# Side-chain substitutions in an antibody Fv directed at CHCHD7

The starting design was an antibody Fv, a pair of heavy-chain and light-chain variable domains, placed against human coiled-coil-helix-coiled-coil-helix domain-containing protein 7 (CHCHD7).

Target sequence: MPSVTQRLRDPDINPCLSESDASTRCLDENNYDRERCSTYFLRYKNCRRFWNSIVMQRRKNGVKPFMPTAAERDEILRAVGNMPY

Starting design: VH: EVQLVESGAEVKKPGSSVKVSCKASGGTFSSYAISWVRQAPGQGPEWMGMIIPIFGDARYAQKFQGRVTITADDFAGTVYMELSSLRSEDTAMYYCARDDWRKFYYFDVWGKGTTVTVSS VL: QSVLTQPPSVSAAPGQKVTISCSGSSSNIGNNYVNWYQQLPGTAPKLLIYDNNKRPSGIPDRFSGSKSGTSATLGITGLQTGDEANYYCGTWDRSLYMGVVFGGGTKLTVL

Backbone model:
């Protein structure tokens, strides 16, 4: 069974992996000064909000997996045009 | 309405390790960091370190670096603190406490605490 | 020794007011928000004041906070016997690997 750390690093499970990595990098580089990292935290939050809305649509329409795979998410973002987060 | 619950009291010998858990009820850790704070009898609180469970990123106070490890199981809603090389000075009440990981550090919810006693 | 300095005790009669000081440095109080915690006997700390002077829901306005320079002050008016507790200031310290720092606490006795 995958560990908690392995699940957080799985791009098919974590749609916001790059945003979380950017947030932790900012924290580590700035002695955990959260105020300097607020932009990265906002992008993470908006990323989660966006993909949660997609999951809700897929649940409503019976489309599985409910969380799109990394490849499916690339296609969805391409179709949206501008980065939504 | 969120409550934090630490695991039960522990009695340990010097040189051993203790691992304490903290579980959220009525909520999740998605917006929160979890800190471990200890309080020896008659003394003020002492911050040991923290984790942001959704990132899995932990940070430790200088005094405890090398002896403390904080981990999280975000799916179980549980955070763990392990303190190694125990000595009598580690006898204290241990609390988990939460704050919004995007803001300045204030702890809006504290667990009720669990006692770790280190004696020969 | 606590990083933040508080008087060990204060006392006043019911109905009176008291202030509790908290002294630090530029790396903590001087450049970060100060929080205050109330710890009733035998209980966990409870957030009383955050971000220098804000009250969480449920905390009456007779509790107040302020900050000037590297010092912070908790004010309590209309003292009640239920206010007997230890009071701790806490804040972030920007020095490398310090993290959250607290005062040693002030015991309030209501005579």

Residues are numbered sequentially along each chain, not by an antibody convention. All structures and outcomes here were predicted by computer, and none was checked at the bench.

Heavy-chain CDR-H2 lay across the target's helices, with F55 against target S20, S23, T24, F41 and Y44. CDR-H3 gathered around target R34, holding it through a salt bridge from heavy-chain D99 and hydrogen bonds from D100, W101, K103 and Y105. Light-chain CDR-L3 met the target loop of N31, Y32 and D33, while heavy-chain framework residues D73 and F75 reached target V4 and R7.

Each mutant was made from the running best, initially this design, and compared with it.

## Heavy-chain R59Q

Heavy-chain R59, in CDR-H2, hydrogen-bonded to target N31 and rested against N31 and Y32. With glutamine there, the mutant was expected to be a far weaker binder and was set aside. It could not be placed reliably on the target, so its contacts were uncertain. The position may have needed a positive charge or a longer side chain.

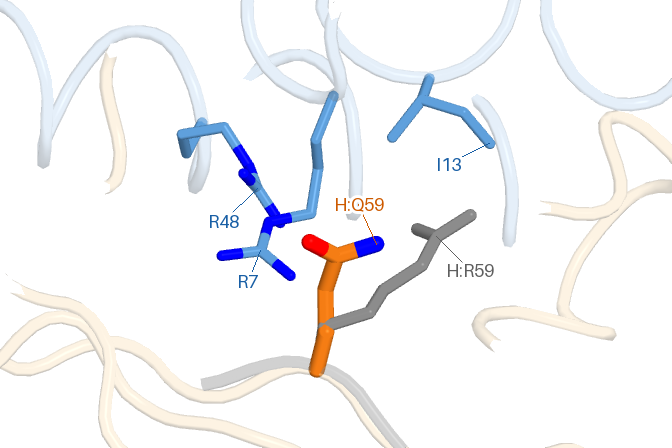
Heavy-chain R59Q, with the old binder laid onto the new pose, shows the old side chain in gray, the new in orange, and target R7, I13 and R48 in blue. The close-ups each come from a single predicted structure, whose polar contacts are dashed; the text follows the consensus of the predictions, so the two can differ.

## Light-chain R94S

Light-chain R94, in CDR-L3, made a salt bridge with target D33 and a backbone hydrogen bond to target N31. Serine was expected to make a weaker binder, and arginine stayed. The backbone bond survived, but the salt bridge vanished. New contacts elsewhere, including heavy-chain M50 against target R34, apparently did not repay the loss of the charge pair.

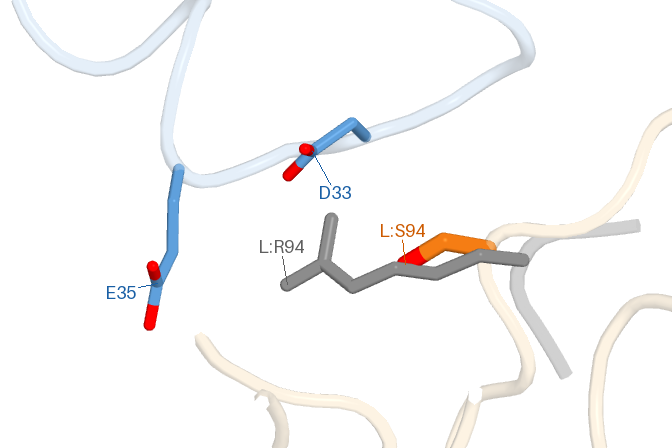
Light-chain R94S is shown with target D33 and E35.

## Heavy-chain R59K

Lysine replaced the heavy-chain arginine that touched target N31 and Y32. This mutant was expected to be a stronger binder and became the running best. K59 kept the hydrogen bond to N31 and the contact with Y32, although neither it nor light-chain L96 now pressed against N31. Together with the glutamine result, this suggested that positive charge mattered and that a slimmer tip fitted better.

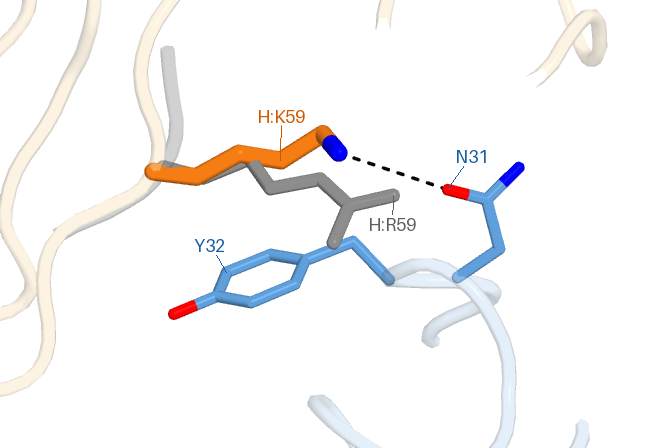
Heavy-chain R59K is shown beside target N31 and Y32.

## Heavy-chain R102T

Heavy-chain R102, in CDR-H3, leaned on target F41 with its positive charge near that of target K45. The threonine mutant was expected to be a weaker binder, though with some doubt, and was not kept. T102 touched both residues and hydrogen-bonded to K45. Elsewhere, heavy-chain F75 moved from target R7 to M1, and light-chain R94 gained a salt bridge with target E35. These mostly favorable-looking contacts did not explain the result.

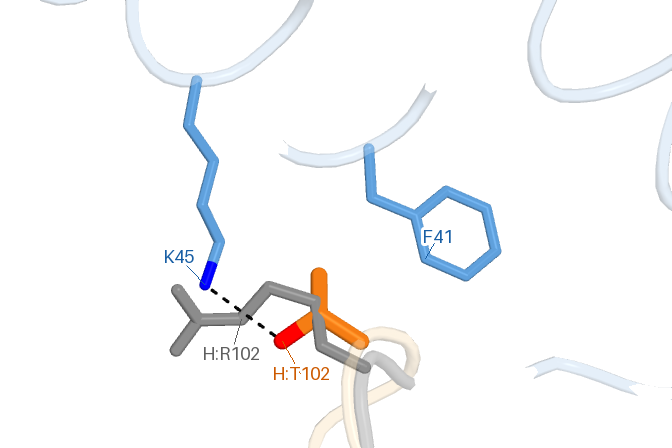
Heavy-chain R102T is shown with target F41 and K45.

## Heavy-chain K103Y

Heavy-chain K103, in CDR-H3, engaged target R34 through a backbone hydrogen bond. A much weaker binder was expected from the change to tyrosine, so lysine remained. No dependable bound arrangement emerged. A backbone bond need not depend on the side chain, but the bulky ring or the lost charge may have disturbed the loop around R34.

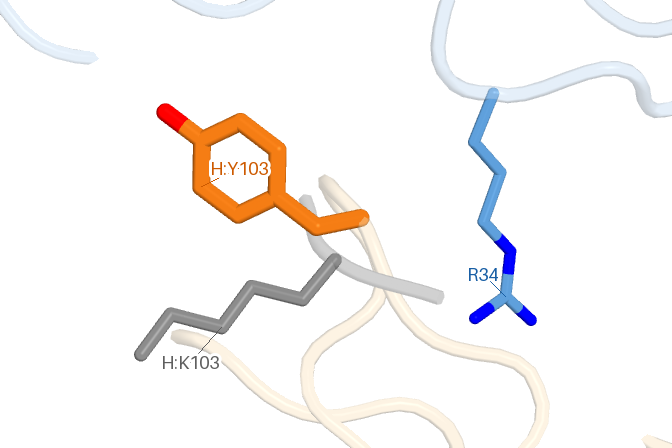
Heavy-chain K103Y is shown with target R34.

## Heavy-chain R102A

Alanine cut heavy-chain R102, which lay on target F41 and near K45, back to a methyl group. The mutant was expected to be a far weaker binder and was dropped. Its position on the target was too uncertain to interpret. Removing the like charge was evidently insufficient, perhaps because alanine offered little contact surface and no polar group.

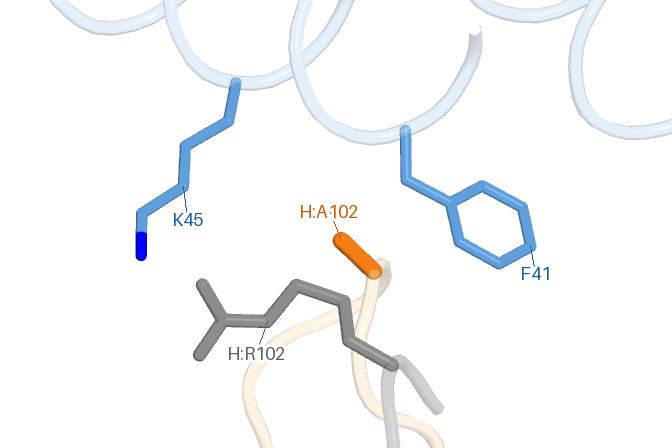
Heavy-chain R102A is shown with target F41 and K45.

## Heavy-chain R102N

Asparagine put a neutral amide in place of heavy-chain R102, beside target F41 and K45. The prediction was for a weaker binder, leaving the running best unchanged. N102 still touched F41 but made no bond to K45. Despite added CDR-H2 contacts, heavy-chain W101 and K103 lost their backbone hydrogen bonds to target R34, and that loosened grip was a plausible cause.

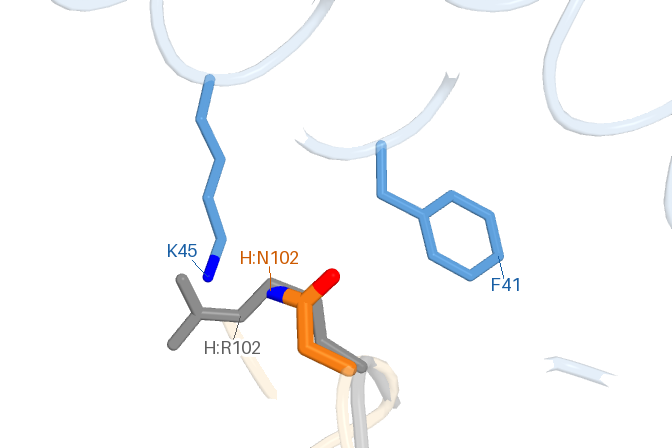
Heavy-chain R102N is shown with target F41 and K45.

## Heavy-chain R102S

Serine brought a small hydroxyl side chain to the site where heavy-chain R102 met target F41 and approached K45. Expected to be a stronger binder, this mutant became the running best, carrying heavy-chain R59K+R102S. S102 retained the F41 contact and hydrogen-bonded to K45, and neighboring heavy-chain W101 now also lay against K45.

Exchanging repulsion for a hydrogen bond probably helped. Threonine had made that bond too, however, so serine's lack of a branching methyl group may also have mattered.

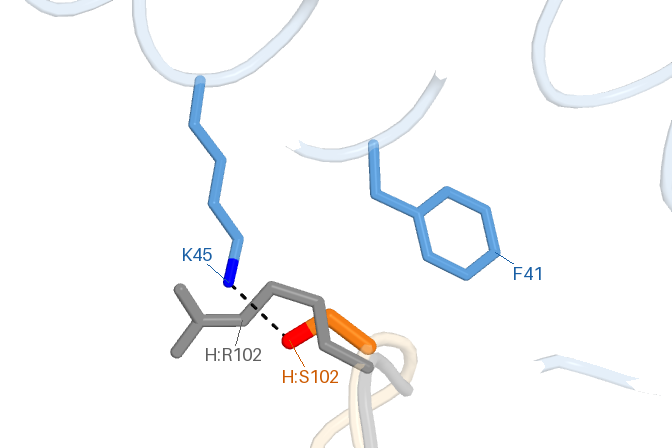
Heavy-chain R102S is shown with target F41 and K45.

## Light-chain M98G

Light-chain M98, in CDR-L3, had no persistent contact with the target. With glycine, predicted binding was essentially unchanged, and the substitution was not carried forward. G98 only grazed target N31, while heavy-chain K59 and light-chain R94 lost their hydrogen bonds to that residue. Heavy-chain F75 shifted from target R7 to M1. Any benefit from removing bulk may have been offset by a more flexible loop.

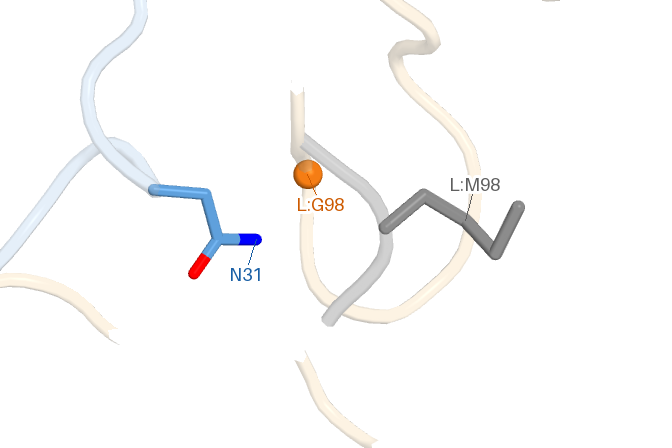
Light-chain M98G is shown near target N31, with the old binder laid onto the new pose.

## Light-chain M98A

Alanine shortened the same light-chain methionine, which lacked a lasting target partner. The result was expected to be a stronger binder and took over as the running best. A98 made only marginal contact with target N31, and a backbone hydrogen bond to N31 passed from light-chain R94 to L96. The gain was probably indirect: alanine may have relieved crowding in the loop without adding glycine's flexibility.

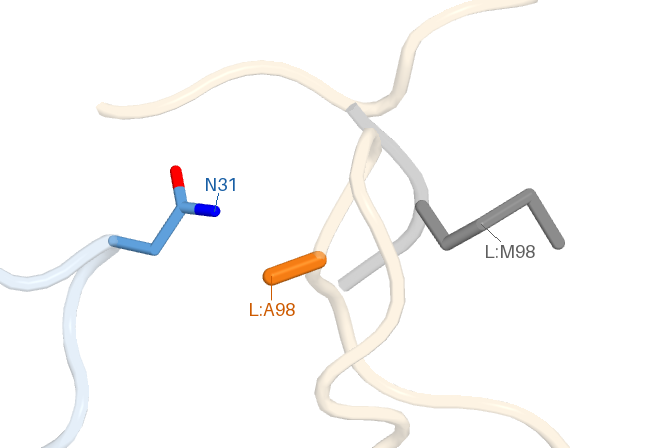
Light-chain M98A is shown near target N31.

## Heavy-chain D57M

Heavy-chain D57, in CDR-H2, touched target T24 and hydrogen-bonded to Y32, but sat near the similarly negative target D28. Methionine was expected to give a weaker binder and was not adopted. M57 lay against target T24, L27 and Y32, while heavy-chain D73 lost its contact with target V4 and a salt bridge to R7. Added nonpolar contact apparently could not offset these losses and the missing side-chain hydrogen bond.

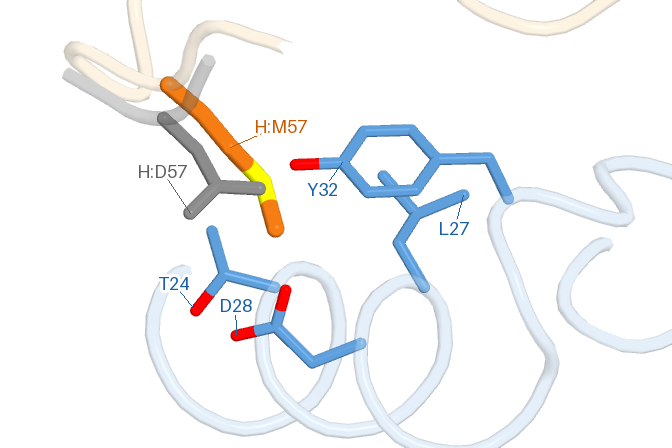
Heavy-chain D57M is shown among target T24, L27, D28 and Y32.

## Heavy-chain D57Y

Tyrosine introduced a ring where heavy-chain D57 met target T24 and Y32, close to D28. This mutant was also expected to be a weaker binder, so the running best stood. Y57 contacted target T24, L27, D28 and Y32 and hydrogen-bonded to D28. However, heavy-chain M50 lost touch with Y32, and light-chain L96 lost its backbone bond to target N31. The ring may have gained its contacts at its neighbors' expense.

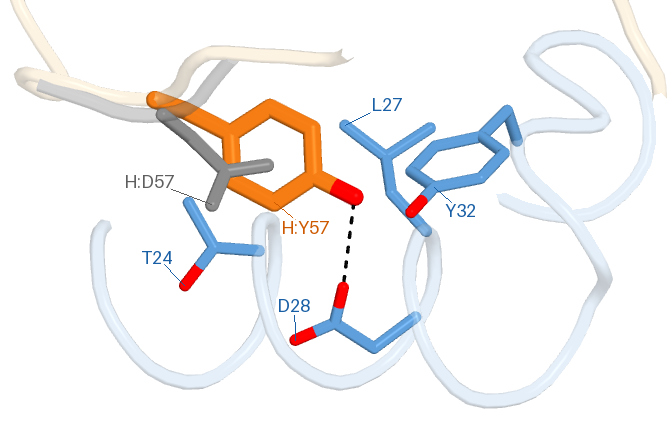
Heavy-chain D57Y is shown among target T24, L27, D28 and Y32.

## Heavy-chain D57Q

Glutamine removed the charge of heavy-chain D57 while keeping a polar group by target T24, D28 and Y32. The mutant was expected to bind about as well as the running best and did not replace it. Q57 touched T24 and hydrogen-bonded to both D28 and Y32. Light-chain R94 lost a salt bridge with target E35, which may have cancelled the local gain.

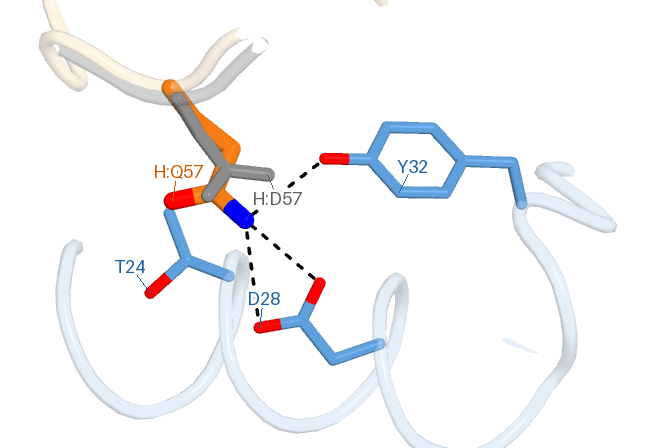
Heavy-chain D57Q is shown with target T24, D28 and Y32.

## Heavy-chain D57K

Lysine reversed the charge of heavy-chain D57, the partner of target T24 and Y32 and neighbor of D28. A slightly stronger binder was expected, and the substitution was kept. K57 rested on T24 and Y32 and formed a salt bridge with D28. Turning repulsion into attraction probably helped, with the lost hydrogen bond to Y32 perhaps limiting the benefit. Heavy-chain F55 gained contact with T24 in every mutant at this position, so that did not distinguish lysine.

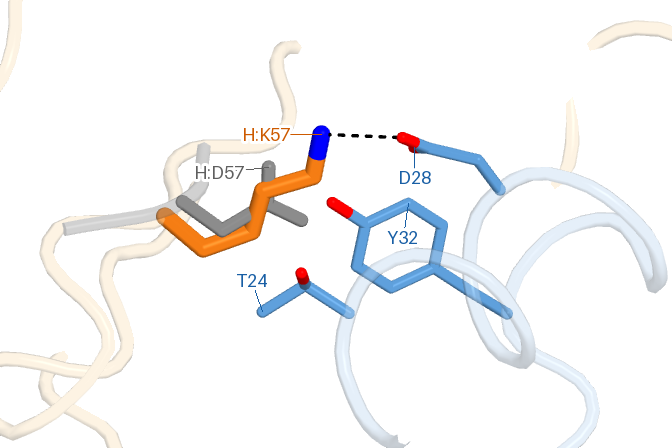
Heavy-chain D57K is shown with target T24, D28 and Y32.

## Heavy-chain D57K+R59K+R102S with light-chain M98A

The overall best design combined these four substitutions. It was expected to be a far stronger binder than the start, and its interface was modelled with confidence.

Final design: VH: EVQLVESGAEVKKPGSSVKVSCKASGGTFSSYAISWVRQAPGQGPEWMGMIIPIFGKAKYAQKFQGRVTITADDFAGTVYMELSSLRSEDTAMYYCARDDWSKFYYFDVWGKGTTVTVSS VL: QSVLTQPPSVSAAPGQKVTISCSGSSSNIGNNYVNWYQQLPGTAPKLLIYDNNKRPSGIPDRFSGSKSGTSATLGITGLQTGDEANYYCGTWDRSLYAGVVFGGGTKLTVL

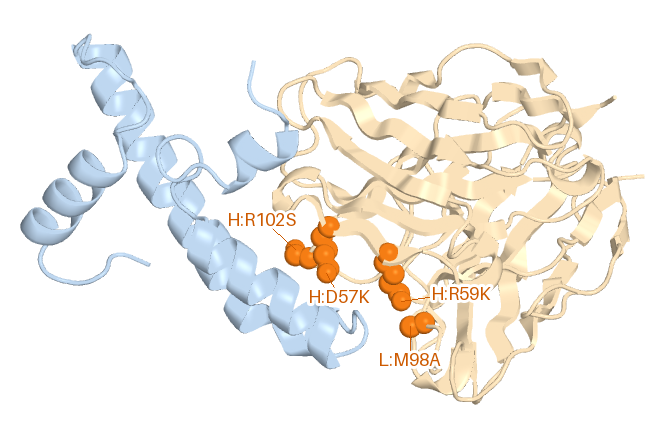
The whole final complex is shown with the target pale blue, the binder pale orange, and the side chains of heavy-chain D57K+R59K+R102S and light-chain M98A as orange spheres.

## What the predictions favored against CHCHD7

The modelled interface rested on CDR-H3 enclosing target R34, with acidic heavy-chain D99 as its charge partner. Heavy-chain I54, F55 and W101 supplied nonpolar and aromatic surface against the helices, while heavy-chain M50 and light-chain W92 met target Y32. These positions were not varied, so their importance was inferred from contacts alone.

Around them, the predictions favored lysine at heavy-chain 59 beside target Y32, arginine at light-chain 94 opposite target D33 and, slightly, lysine at heavy-chain 57 opposite target D28. They preferred a small, unbranched hydroxyl side chain at heavy-chain 102 near target K45, and alanine at light-chain 98.

They disfavored the neutral replacements tried at heavy-chain 59 and 103 and light-chain 94, methionine or tyrosine at heavy-chain 57, and alanine, asparagine and probably threonine at heavy-chain 102. Overall, they favored complementary charges and side chains that left the hold on target R34 intact; extra contacts alone did not ensure stronger predicted binding.